# Shaping a nanobody around an acidic helical surface

A glutamate on one helix of the target, an orphan protein, is the meeting point of the nanobody's CDR1 and CDR3 loops. Around it lie other acidic side chains and patches of exposed nonpolar surface. All structures and binding effects described here are computed, not measured.

Target sequence: MNIQKALAQFITFGSEKDEAIAVIVSAAAAKQPLFTLSTSIMLNVFERCLHNEIALDDLELWANVIEARDDIDCAECEGVIYALSNSEQMGELNHEKLAKLATLLQE

Starting nanobody: QVQLQESGGGLVQPGGSLRLSCAASGSISRFRLIGWYRQDPGKGRELVALINRRGTTFYAGSVKGRFTISRDNAKNTVYLEMSSLKPEDTAVYYCNAFGLDGGGPKLEFWGQGTQVTVSS

Here is the predicted structure of the unmutated complex.
């Protein structure tokens, strides 16, 4: 699996995300963004989490991995990624908080 | 300025067990993501396991069910319990830690590695 496919699979919680995580964290991050985490991708991930297709703990780990890399462009959802990756300061995630974050993303 | 030091490697027979330790010179509670990686001579480094601050873990498919990552914040140490070891697990094992300094620059630290050799 190449890095472009790995980023897409990982970021979208695709069917190959576990292989993708291993590829991503084993590779040096590019100095330029290779993939954009858009608001629409984030909202799709949140919707799947609210329907229990994605576990809340996995969402936080996902955000931790994203935060550790410089080759993922998170400009559209920076504050949301910080909130997801930083539960000790922002409080534990639950469905109510996730719905509030989704509302903030929609302006 | 955290230093990471791996220990616990060695020579072991197939099917054996080892416990690797990664001791930090400072608090590990601030790191949002800590992991174990391994590298064969002449090959790229590959992920073995990850753990975040809440204790959520991820394992590479090749080690899932055989290896366990854990952390002890009081001892500033991260562990890798390895069981049912196979010759293909032979590698230098490295620990890695990532964190943010209050919205400042990203901080990443690597240990120097410990050799694990699985051979009959």

Numbering is sequential along each chain, rather than by an antibody scheme, and that glutamate is target E67. Every edit is made to the nanobody, and each design is compared with its parent, the best design so far.

## CDR1 and its neighbouring loops

The first design combines L33->P in CDR1 with R53->N in CDR2. L33 rests against target N64 and V65, while R53 forms a salt bridge with target E88. This design is predicted to bind far more weakly, and no reliable bound arrangement emerges. Proline restricts the backbone and may distort CDR1, though its effect cannot be separated from that of R53->N.

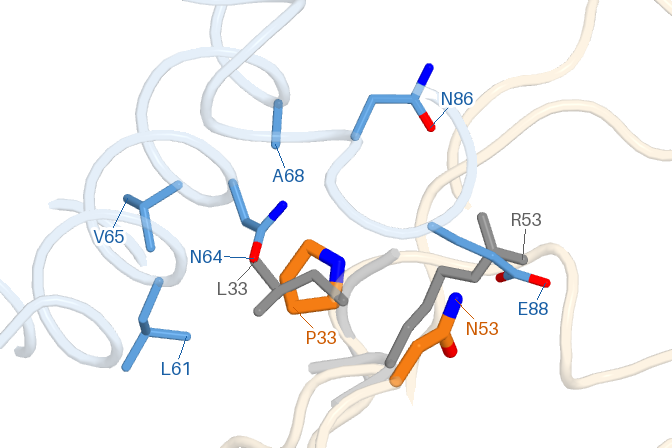
L33->P and R53->N are overlaid on the parent's pose near target N64, V65 and E88, with old side chains gray, new ones orange and target residues blue. Here and below, any dashes link polar atoms that lie close in one sampled model; the discussion ignores those that don't recur across predictions.

R32->N and K106->H alter CDR1 and CDR3. R32 pairs with target E67 and touches N86; K106 pairs with target D70 and hydrogen-bonds to the backbone of E67 and R69. Predicted binding is weaker. N32 hydrogen-bonds to target E67 and H106 lies against it, but both salt bridges are gone, suggesting that this acidic patch prefers positive partners.

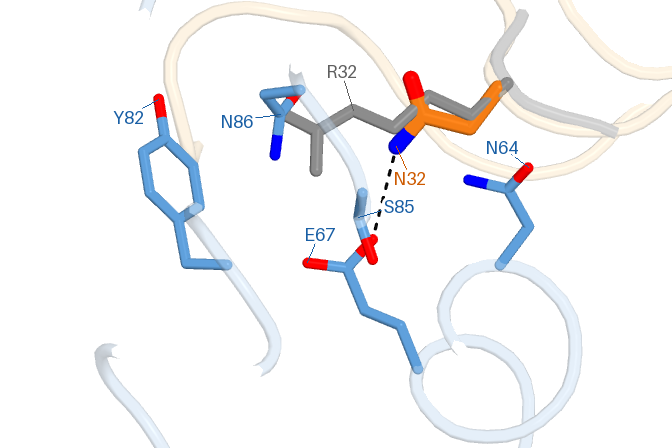
R32->N is shown beside target E67 and N86.

## CDR2 and the acidic cluster

R54->L and T56->I both sit in CDR2. R54 forms salt bridges with target D57, E60 and E92, and T56 touches target D57 and L61. The result is predicted to bind much more weakly. L54 retains only contact with target E60, and I56 meets D57 and E60. Covering carboxylates with nonpolar groups probably costs them water without supplying a polar partner.

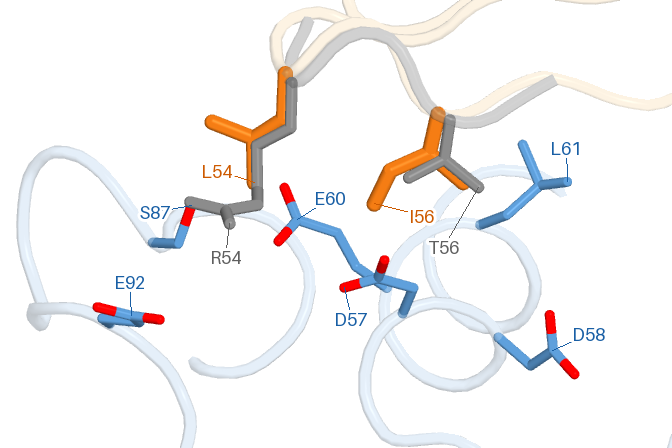
R54->L and T56->I appear with target D57, E60, L61 and E92.

N52->L replaces a residue that touches target L61 and hydrogen-bonds to N64, while R53->Y replaces the partner of target E88. Predicted binding is about the same, so the starting design remains the parent. L52 lies against target E60, L61 and N64, and Y53 against E88. Added packing may offset the lost polar bonds.

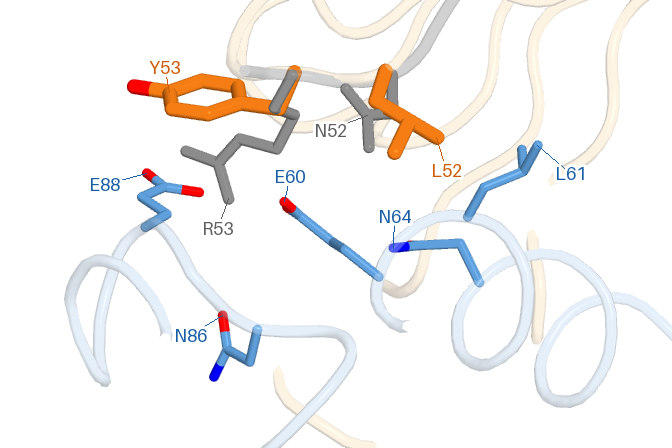
N52->L and R53->Y are drawn with target E60, L61, N64 and E88.

R54->N changes the arginine facing target D57, E60 and E92, and L100->F changes a CDR3 leucine lying on target E67. This design is predicted to bind more tightly and becomes the parent. N54 hydrogen-bonds to target E60, and F100 keeps the E67 contact. A compact polar residue may be enough at 54, and the ring may cover the glutamate's carbon chain better, but neither edit is tested alone.

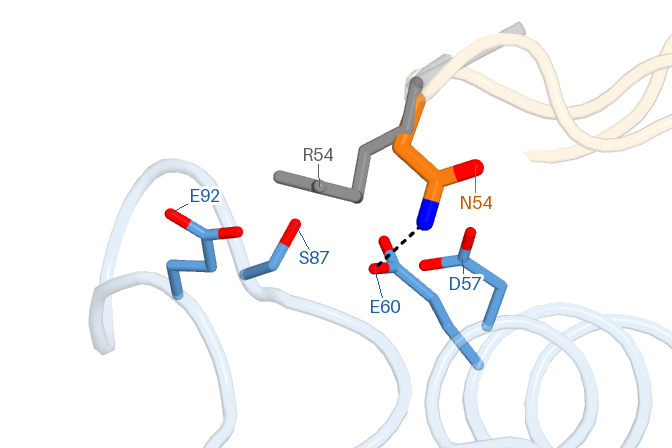
R54->N is shown among target D57, E60, S87 and E92.

## The helix face from target L61 to A68

R53->L and F98->L replace the salt-bridge partner of target E88 and a CDR3 ring resting on target E67 and A68. Modelled binding weakens sharply. L53 only grazes target E60, L98 reaches A68 alone, and binder K106 loses its hydrogen bond to the target R69 backbone. Losses in separate loops probably add up.

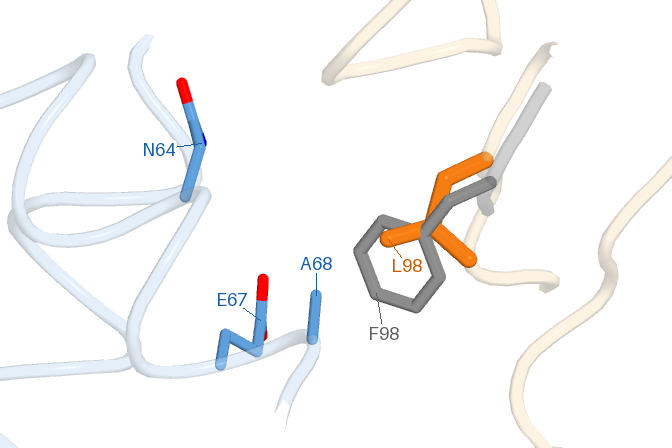
F98->L appears beside target N64, E67 and A68.

L33->W enlarges the residue on target N64 and V65, and F98->M swaps the ring on target E67 and A68 for a flexible chain. The pair is predicted to bind far more weakly, with no dependable placement on the target. Tryptophan may be too bulky for the leucine's space.

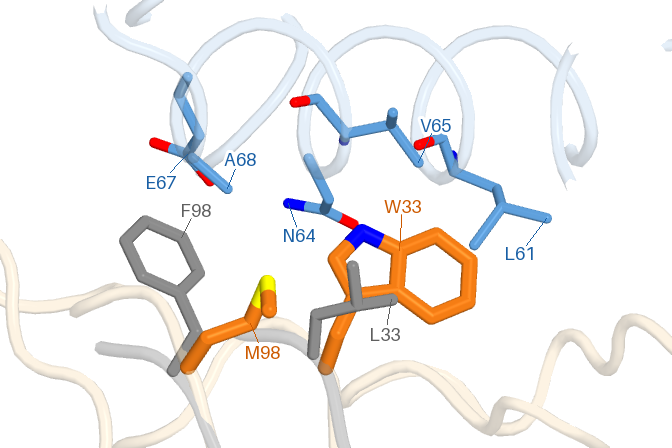
L33->W and F98->M are superimposed on the parent's pose near target N64, V65, E67 and A68.

L33->Y comes with L50->K in CDR2. L33 covers target N64 and V65, whereas L50 just brushes target I21 and V25. Predicted binding falls steeply, and the bound geometry is uncertain. Crowding at 33 and a charge beside nonpolar target residues are both plausible causes.

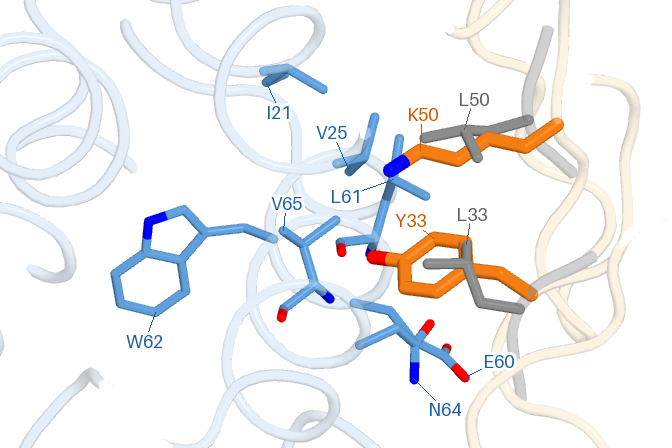
L33->Y and L50->K are laid over the parent's pose beside target I21, V25, N64 and V65.

T57->W changes a CDR2 residue that skims target L61, and F98->R replaces the ring on target E67 and A68. Computed binding is essentially unchanged, and the parent stays. W57 remains peripheral. R98 hydrogen-bonds to the backbone of target V25, as does binder Y37, and binder L50 settles against target I21. These contacts may compensate for the missing ring.

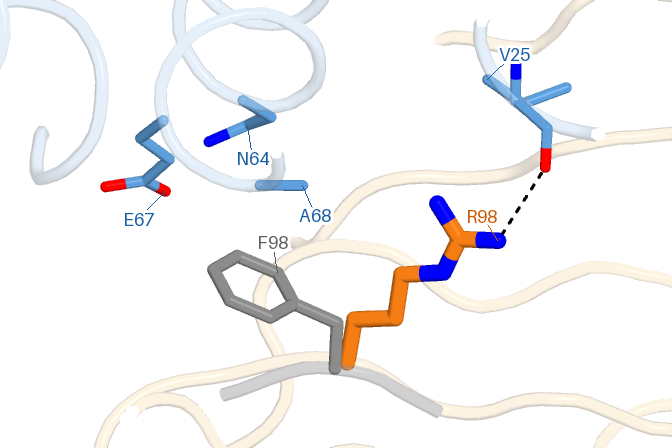
F98->R is drawn with target V25, E67 and A68.

N52->Y alters the contact with target L61 and N64, and F98->Q the contact with target E67 and A68. This design is predicted to bind much more weakly and has no trustworthy bound structure. Since leucine is tolerated at 52 in an earlier design, tyrosine's bulk is a likelier problem than the lost hydrogen bond; Q98 may also contribute.

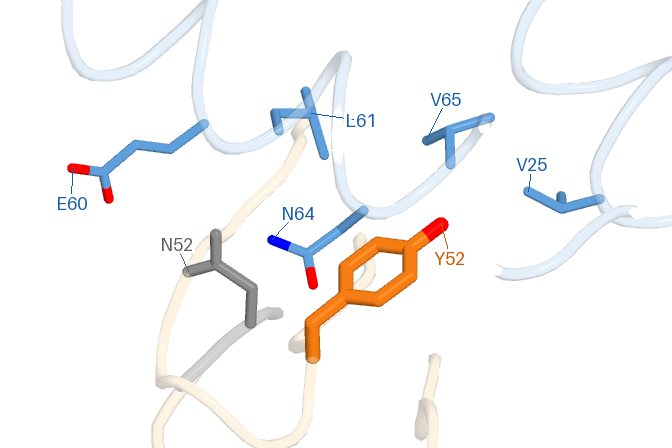
N52->Y is shown near target E60, L61 and N64.

## CDR2 and CDR3 along the helix

N54->S, F98->R and L107->E come together. N54 hydrogen-bonds to target E60, F98 lies on target E67 and A68, and L107 in CDR3 has no lasting target contact. The combination is predicted to bind more tightly, and all three edits carry forward. S54 hydrogen-bonds to target E60 and S87, R98 bonds to the target V25 backbone, and E107 makes no steady contact. Because the earlier R98 design shows no gain, serine's added bond is an appealing explanation, though an indirect effect of E107 is possible.

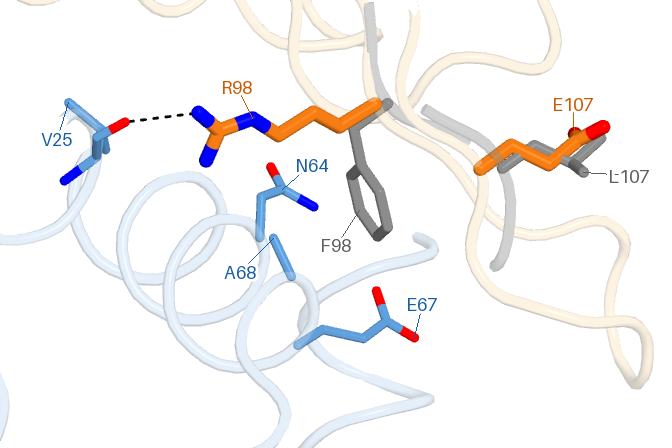
F98->R and L107->E appear with target V25, E67 and A68.

L33->F, N52->K and F100->S span all three loops. On the target, L33 touches N64 and V65, N52 meets L61 and N64, and F100 now covers E67 and A68. Far weaker binding is predicted, and no convincing complex forms. Larger residues at 33 and 52 may crowd the helix, while serine offers little surface at 100.

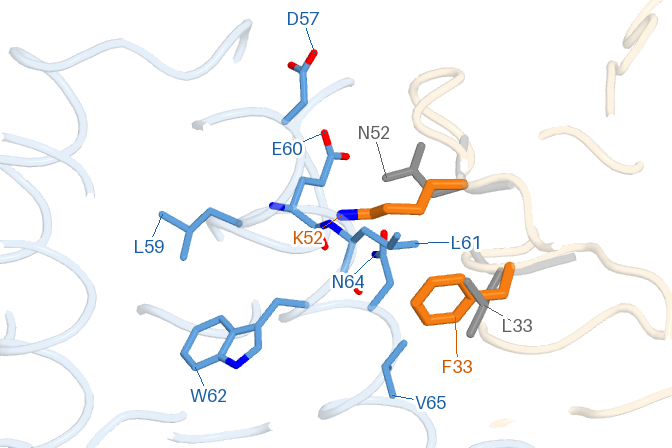
N52->K and L33->F are placed on the parent's pose near target E60, L61, N64 and V65.

Within CDR2, N52->D, S54->G and T56->L change the hydrogen-bond partner of target N64, the partner of E60 and S87, and the residue on D57 and L61. The design is expected to bind more weakly. D52 keeps the N64 bond but puts negative charge near target E60. G54 scarcely reaches the target, L56 shifts onto E60, and binder R53 loses its salt bridge with target E88. Repulsion and lost polar bonds probably share the blame.

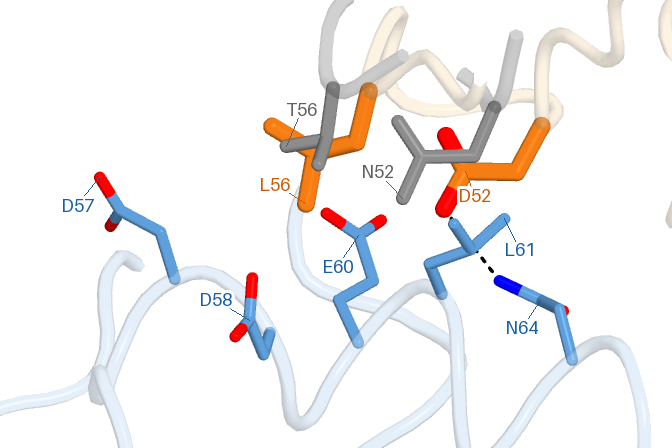
N52->D and T56->L are shown with target D57, E60, L61 and N64.

In CDR3, R98->F replaces the arginine bonded to the target V25 backbone, and P105->G replaces a proline with no stable target contact. Tighter binding is predicted, making this the new parent. F98 again covers target E67 and A68, and binder K106 gains contact with A68. G105 does not engage the target, but its flexibility may help the neighbouring lysine settle; either edit could supply the gain.

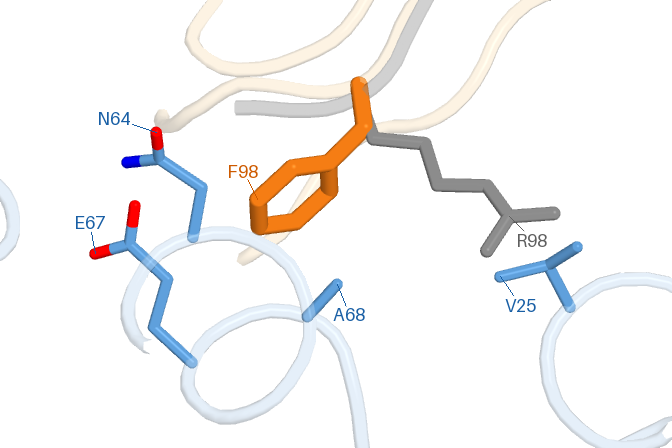
R98->F is drawn beside target V25, E67 and A68.

F58->L trims the CDR2 residue on target D18 and I21. It comes with K106->R, at the lysine that touches target A68, pairs with D70 and bonds to the E67 and R69 backbone. Predicted binding is weaker. R106 keeps all those interactions, and L58 keeps its own and adds target L61, so the contacts do not explain the decline.

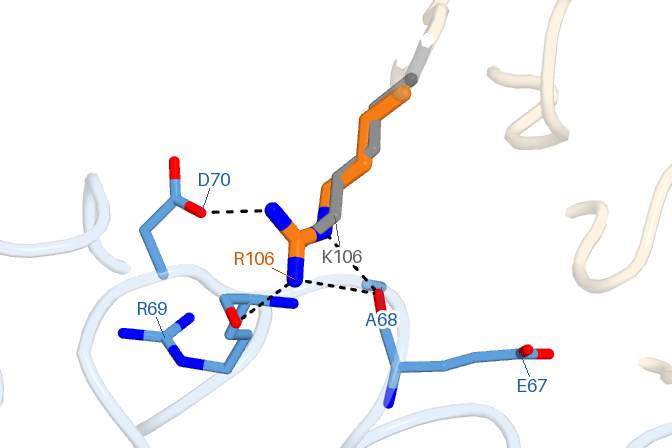
K106->R appears with target E67, A68, R69 and D70.

S54->G and F98->G remove the side chains that bond to target E60 and S87 and cover target E67 and A68. The result is predicted to bind far more weakly. Neither glycine holds a target contact, and binder K106 loses its bond to the target R69 backbone. Lost contacts and looser loops are the likely costs.

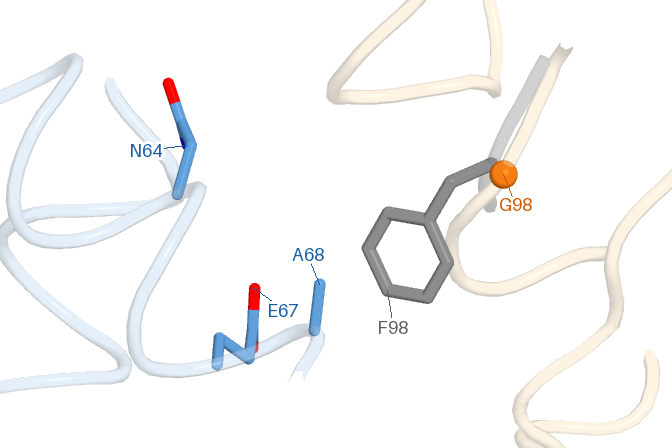
F98->G is shown near target N64, E67 and A68.

F98->T and K106->L change the ring on target E67 and A68 and the lysine that engages target D70 and the nearby backbone. Computed binding is much weaker, and the nanobody cannot be placed reliably. Leucine cannot make lysine's polar bonds and threonine is far smaller than the ring, so CDR3 probably loses much of its grip.

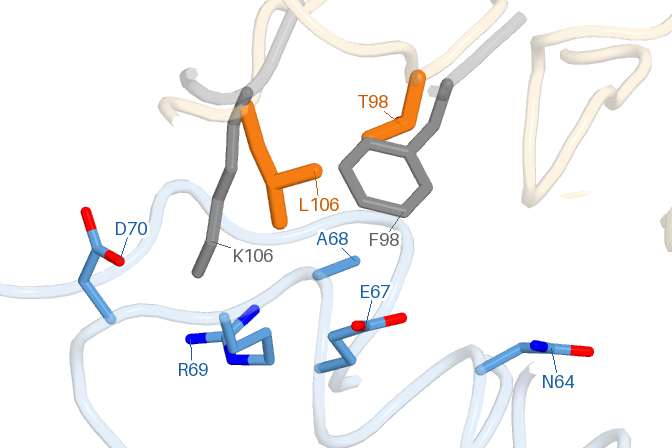
K106->L and F98->T are overlaid on the parent's pose beside target E67, A68, R69 and D70.

## The whole interface

The best design overall is the one produced by R98->F and P105->G. Relative to the start it carries R54->S, L100->F, P105->G and L107->E. It is predicted to bind far more tightly than the starting nanobody, with a confidently modelled interface.

Final nanobody: QVQLQESGGGLVQPGGSLRLSCAASGSISRFRLIGWYRQDPGKGRELVALINRSGTTFYAGSVKGRFTISRDNAKNTVYLEMSSLKPEDTAVYYCNAFGFDGGGGKEEFWGQGTQVTVSS

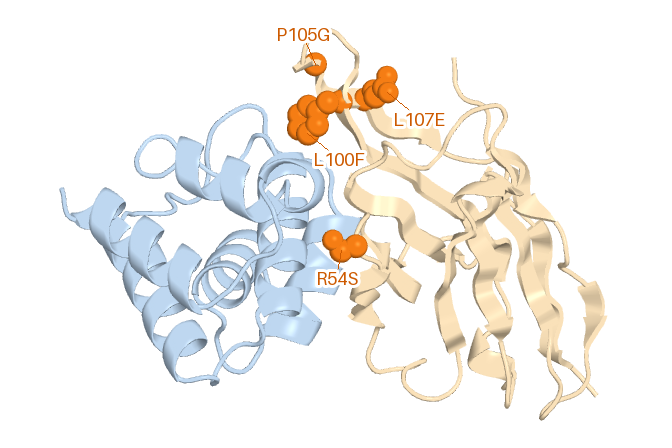
The final complex shows the target in pale blue and the nanobody in pale orange, with side chains that differ from the start as orange spheres.

Around target E67, the predictions favor positive charge combined with aromatic packing. Binder R32 pairs with E67, F98 and F100 lie against it, and K106 engages target D70 and the adjacent backbone. Arginine is a workable alternative at 98, through different contacts.

Along the helix, they favor modest side chains: leucine at binder position 33 and asparagine, or possibly leucine, at 52. The acidic cluster suits a small hydrogen-bonding residue at 54 and threonine at 56. Binder R53 pairs with target E88, although tyrosine is tolerated there alongside L52. Binder Y37, L47 and F58 cover the target stretch from D18 to S26, with the first two untested by edits.

The predictions disfavor proline or aromatic rings at 33, bulky or charged residues at 52, glycine or nonpolar replacements around 54 and 56, smaller side chains at 98, and loss of the charge at 106. Because every design combines edits, these are patterns across designs rather than isolated effects.